# Tuning a minibinder against a family 2 glycosyltransferase

The target is a glycosyltransferase family 2 protein from Bacteroidaceae, or possibly one domain of it: MNKKLVSIIMPVYQAEKFLCDTINSVLAQTYSNWELILVDDGSTDSSGEICDTYARKDNRIKVVHQLNAGQASARNSGMDLAKGDYIGFLDNDDFYYPDTVRILVIFLTILKIYT

The starting design is a 76-residue minibinder: PLHSLTVKVKDKKEIYEMILNAAKKFRASKKLPKSVEELELNEVFVFEDEDGNKFYVKLVSDKPIEAFIQLNRKRR

This is the structural model for those sequences.
Amino acid sequence: MNKKLVSIIMPVYQAEKFLCDTINSVLAQTYSNWELILVDDGSTDSSGEICDTYARKDNRIKVVHQLNAGQASARNSGMDLAKGDYIGFLDNDDFYYPDTVRILVIFLTILKIYT
Amino acid sequence: PLHSLTVKVKDKKEIYEMILNAAKKFRASKKLPKSVEELELNEVFVFEDEDGNKFYVKLVSDKPIEAFIQLNRKRR
Repeated sequence: MNKKLVSIIMPVYQAEKFLCDTINSVLAQTYSNWELILVDDGSTDSSGEICDTYARKDNRIKVVHQLNAGQASARNSGMDLAKGDYIGFLDNDDFYYPDTVRILVIFLTILKIYT
Repeated sequence: PLHSLTVKVKDKKEIYEMILNAAKKFRASKKLPKSVEELELNEVFVFEDEDGNKFYVKLVSDKPIEAFIQLNRKRR
């Protein structure tokens, strides 16, 4: 059975205080077949540099830098790059619990298997 | 915001069957639609597993046909 890819889209704007913790929550996922798309929406603090640093360390992490156009625009930019079978959104000041993605994938697998 | 995934499916009947299958495995918080025709856009169905995690299932688009699955995890 092929493992499903989950695309996680994170709009990023002026998030230097929380961004590392939020990205680390994705790195800590027990489900490993994900991609993280960080969309830097014209940040003027260190957020953009933080994004680039993480992308250099893990090839599942991708970064887009754009002129500030708002959260909806940043989400759309991430959607354009997403290659996953499932799409998730994570705000830059929130976090996933370690088994969040795994639980969602299991739930969807149960739903599809029984159809 | 919320922890969620979106899934694309072939047609609305597949989403309806996914909702019925969820009800076989999980506790549903409300009465399920009696047919695929009763499944309305943006109607939310809530299912709970034995650990208290809640899954919100919603038909979010008729073209393309997509369901939105959201996890609201019980906190300890």

The site centers on a target helix whose I103, L104, F107, L108, I110 and L111 form a greasy face. Beside it lie a strand carrying Y86, I87 and F89 and a loop running from D94 to Y97. The binder pairs its first strand with the target strand and meets the helix with side chains from its own sheet, helix and loops.

All structures and binding effects here are computed rather than measured, and they may be mistaken.

Mutant 1. If we change V to I at position 7, E to Y at 17, V to F at 57 and L to P at 71, predicted binding is poorer than at the start. Originally, V7 touches target Y86 and L108, V57 meets target F107, L71 covers target I103 and L104, and E17 has no steady partner. The mutant cannot be placed reliably, so its contacts are unknown. Crowding at 57 or a proline-stiffened loop could be responsible, but neither is tested alone.

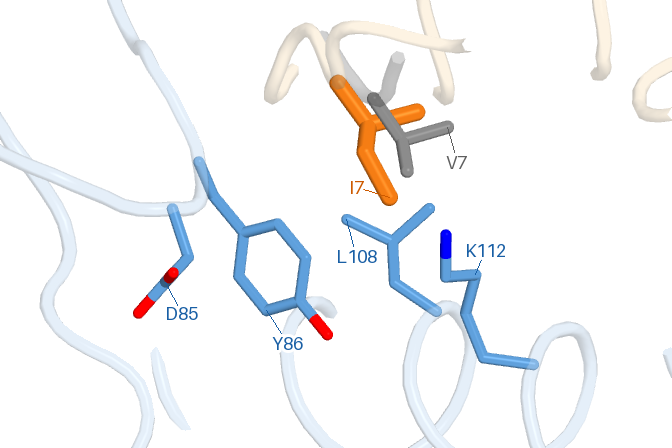
V to I at position 7 near target Y86 and L108, with the old side chain gray, the new one orange and target residues blue. In every panel, a dashed line is a polar contact in that particular model; the text follows the consensus of the predictions, so the two can differ.

Mutant 2. The mutant with V to A at position 7 should, by prediction, bind less tightly than the starting design. No trustworthy complex emerges, but alanine probably falls short of target Y86 and L108, which valine reaches from the first strand. Alanine is also less at home in a strand.

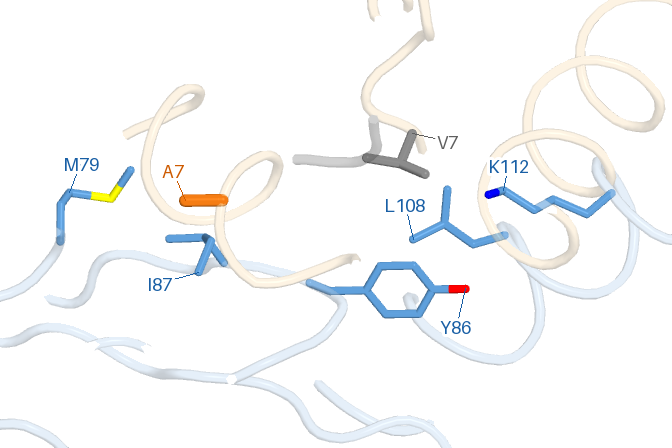
V to A at position 7, overlaid on the earlier pose near target Y86 and L108.

Mutant 3. With E to D at position 14, computed binding trails the starting design by a wide margin. This residue on the binder's helix has no steady target contact, and the mutant has no dependable pose, so contacts do not explain the loss. Aspartate keeps the charge but is a poorer helix former, which may matter.

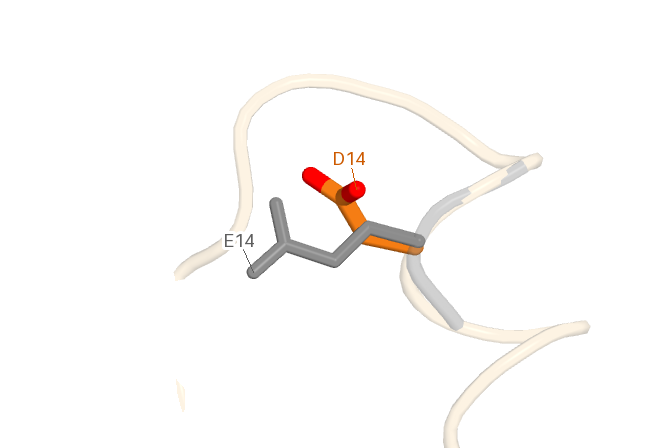
E to D at position 14, overlaid on the earlier pose, with no target residue close enough to draw.

Mutant 4. This mutant takes P to L at position 1, L to Y at 5, A to F at 22 and R to K at 75. It is predicted to be a far weaker binder than the starting design. Binder L5 normally nestles among target Y86, L104 and L108, while A22 grazes target F107 and L111. Binder P1 only brushes target D94, and R75 has no steady contact. The new arrangement is uncertain; large rings at 5 and 22 may not fit, though the four effects cannot be separated.

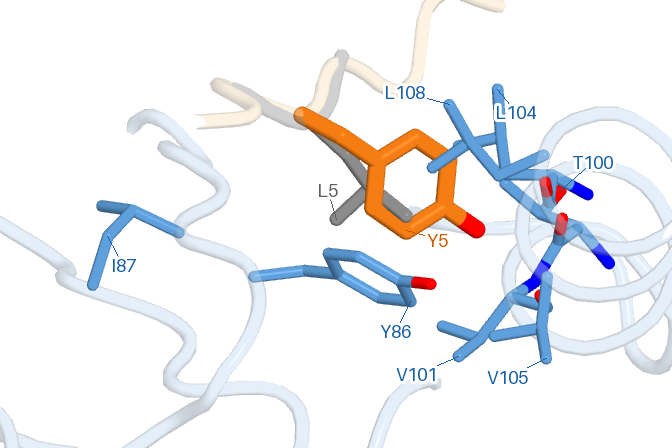
L to Y at position 5, overlaid on the earlier pose among target Y86, L104 and L108.

Mutant 5. If we change F to V at position 26, binding is expected to be much poorer. The phenylalanine reaches from a binder loop to target F107 and I110. The mutant has no convincing placement, and valine is plausibly too short to span those two side chains.

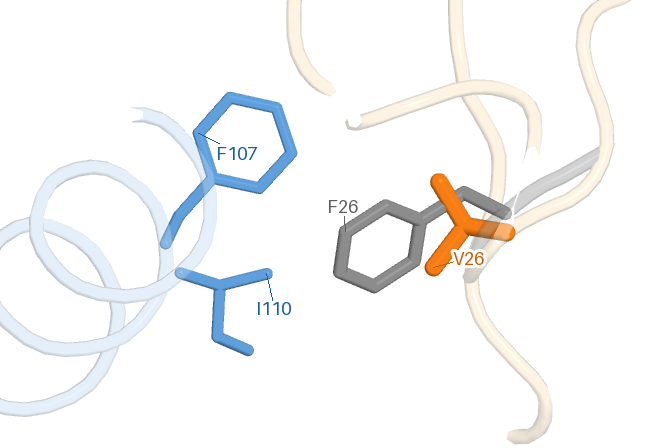
F to V at position 26, overlaid on the earlier pose beside target F107 and I110.

Mutant 6. The mutant with E to N at position 14 should bind far less tightly than the starting design, according to the prediction. Again there is no steady old contact or reliable new pose to explain it. Asparagine and aspartate are both shorter than glutamate and less suited to helices, so reach or helix stability may count for more than charge alone.

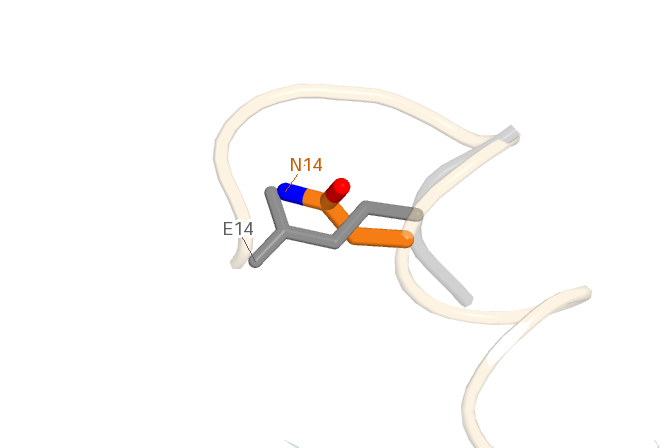
E to N at position 14, overlaid on the earlier pose, with no target residue within drawing range.

Mutant 7. With L to A at position 5, modelled binding falls far behind the starting design. The complex becomes uncertain, and this time the substitution at 5 stands alone. Trimming leucine to a methyl group likely leaves a hollow between target Y86, L104 and L108, where the target's strand and helix meet.

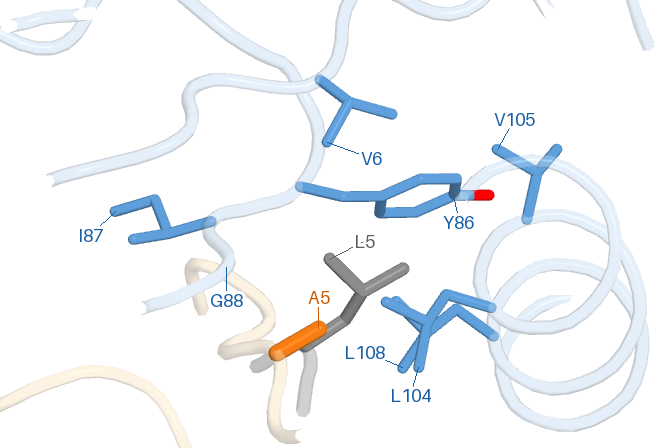
L to A at position 5, with target Y86, L104 and L108.

Mutant 8. Here the starting design receives P to M at position 1, H to V at 3, M to I at 18 and L to I at 71. It becomes a much weaker predicted binder. Binder H3 ordinarily hydrogen bonds to the backbone of target F95 and rests against Y96, Y97 and T100, and a valine side chain cannot make that bond. Isoleucines could also disturb the fit of position 18 with target L111 and of 71 with target I103 and L104. Without a credible pose, the blame stays undivided.

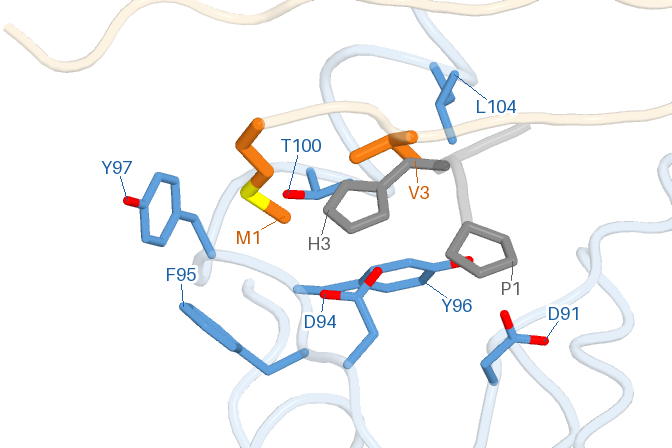
H to V at position 3 and P to M at position 1, near target D94, F95, Y96 and T100.

Mutant 9. If we change K to N at position 25, binding is expected to be better than at the start. Both side chains lean on target I110 from the binder's helix, and binder M18 gains a contact with target K112. The shorter, neutral residue may let the helix settle more comfortably, although the local contact gives no clear reason. This becomes the best design so far.

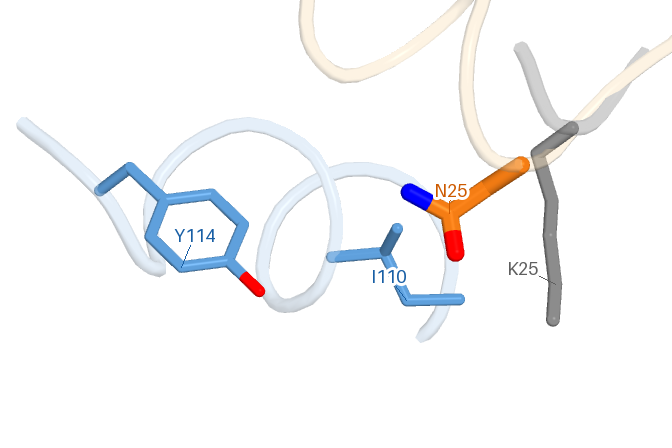
K to N at position 25, with target I110 and Y114.

Mutant 10. The mutant with H to K at position 3, S to P at 4, E to D at 14 and F to L at 47 is predicted to bind far less tightly than the best design so far. In that design, H3 bonds to the backbone of target F95, S4 skims the target strand, E14 now forms a salt bridge with target K112, and F47 presses on target F107. The mutant's contacts cannot be resolved. Proline may distort the pairing strand, and aspartate at 14 has already proved costly alone.

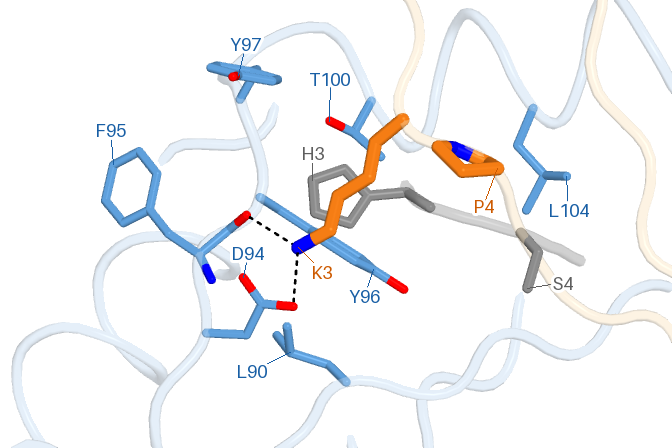
H to K at position 3 and S to P at position 4, near target F95, Y96, T100 and L104.

Mutant 11. With L to K at position 5, E to I at 17, A to R at 22 and F to L at 26, computed binding lags far behind the best design so far. No reliable complex is found. Two substitutions put charge into greasy spots, since L5 sits against target Y86, L104 and L108 and A22 against target L111. Burying those charges is a likely cost, as is losing the ring that meets target F107 and I110. Binder E17 has only a glancing contact with target T115 to lose.

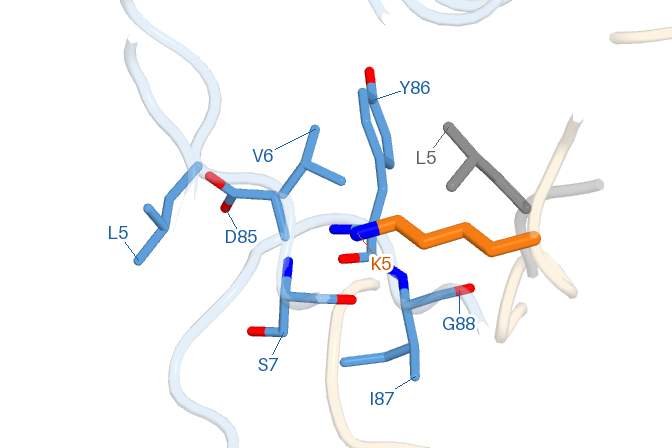
L to K at position 5, overlaid on the earlier pose near target V6, Y86 and I87.

Mutant 12. Built from the best design so far, the mutant with F to H at position 55 is a far weaker binder in the prediction. From the binder's third strand, F55 lies against target I103 and F107. The mutant's position is unclear, but histidine's smaller, polar ring is probably a poor match for this oily surface.

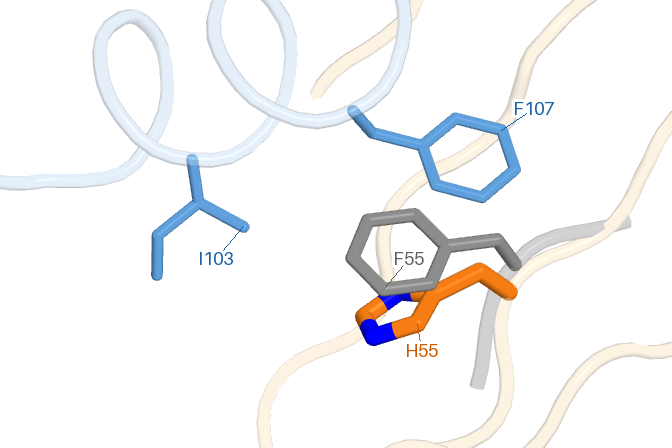
F to H at position 55, overlaid on the earlier pose beside target I103 and F107.

Mutant 13. If we change T to I at position 6, V to A at 36, V to I at 60 and A to V at 67, predicted binding improves on the best design so far. Position 6 keeps its backbone hydrogen bond to target I87, and isoleucine adds packing against target F89. Like threonine, it is branched near the backbone and suits a strand, but it is greasier. The other three positions have no steady target contact before or after, yet could help through the fold, so the credit cannot be assigned. All four carry forward.

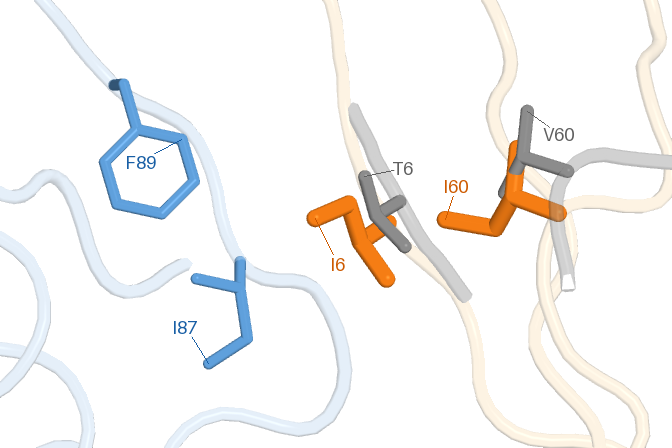
T to I at position 6 and V to I at position 60, with target I87 and F89.

Mutant 14. Made in this updated design, F to H at position 55 should leave predicted binding far weaker. The phenylalanine still covers target I103 and F107, and the histidine version again lacks a believable pose. The added strand packing apparently cannot make up for a polar ring here.

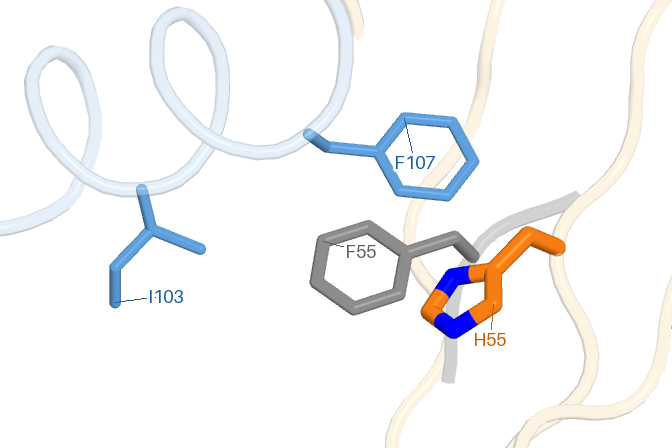
F to H at position 55, with target I103 and F107.

Mutant 15. With I to L at position 69, modelled binding surpasses the best design so far. On the binder's fourth strand, isoleucine touches target F107 and L108, whereas leucine meets T100, I103 and L104. Binder V67 now reaches target L104 and F107, and H3 gains a hydrogen bond to target D94. In exchange, binder L71 leaves target I103 and L104, and R73 loses its salt bridge to target D99. Moving one methyl group seems to reseat the strand along the target helix. The substitution is kept.

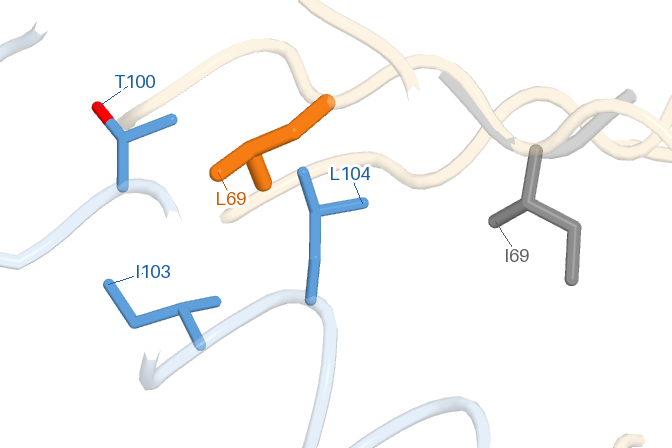
I to L at position 69, with the old binder overlaid on the new pose near target T100, I103 and L104.

Mutant 16. The design carrying L69 now receives F to H at position 55. It is predicted to be a much weaker binder than its parent. Target I103 and F107 remain the phenylalanine's partners, and the mutant cannot be placed with confidence. The same result in three backgrounds suggests that an aromatic ring is not enough here if it is small and polar.

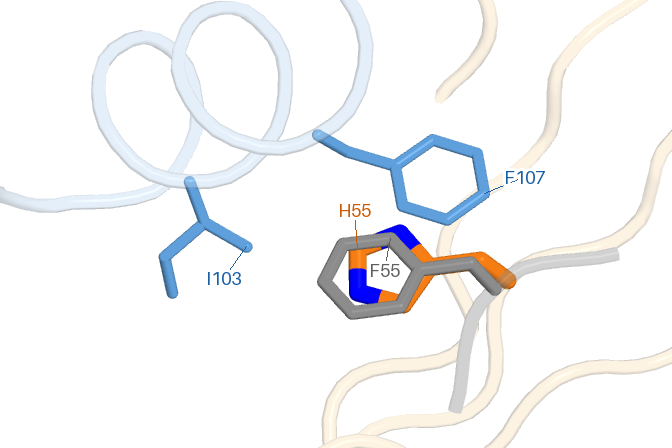
F to H at position 55, next to target I103 and F107.

The best design overall is mutant 15, which carries I6, N25, A36, I60, V67 and L69 and is predicted to bind far better than the start: PLHSLIVKVKDKKEIYEMILNAAKNFRASKKLPKSAEELELNEVFVFEDEDGNKFYVKLISDKPIEVFLQLNRKRR

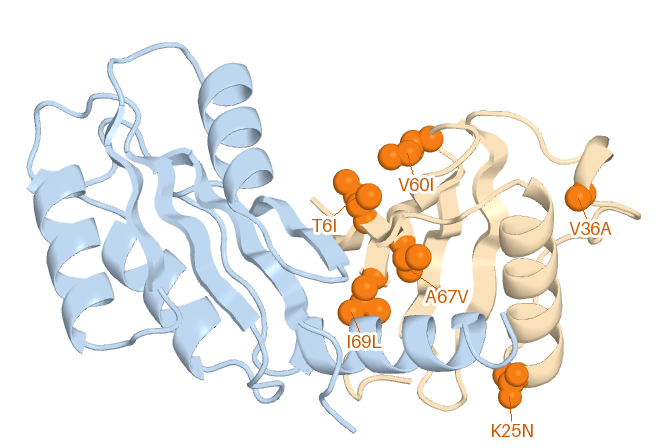
The whole final complex, with the target pale blue, the binder pale orange and side chains that differ from the start as orange spheres.

The predictions favor a binder that covers the target helix with well-fitted nonpolar side chains. Binder F26, F47, F55, V57 and V67 surround target F107, L69 covers target T100, I103 and L104, and M18 and A22 meet target L111. Single substitutions support phenylalanine at 26 and 55 and leucine over isoleucine at 69.

Along the first strand, they favor leucine at 5, valine at 7 and a backbone bond from position 6 to target I87, with isoleucine there also reaching target F89. Polar residues line the edges: H3 bonds to target D94 and F95, N21 to the backbone of target L111 and I113, and E14 pairs with target K112. Asparagine is preferred to lysine at 25.

The changes to avoid are shrinking positions 5, 7 or 26, putting histidine at 55, and swapping E14 for aspartate or asparagine. Charges or bulky rings at 5 and 22, and prolines at 4 and 71, also look unfavorable, though that evidence comes only from combined substitutions.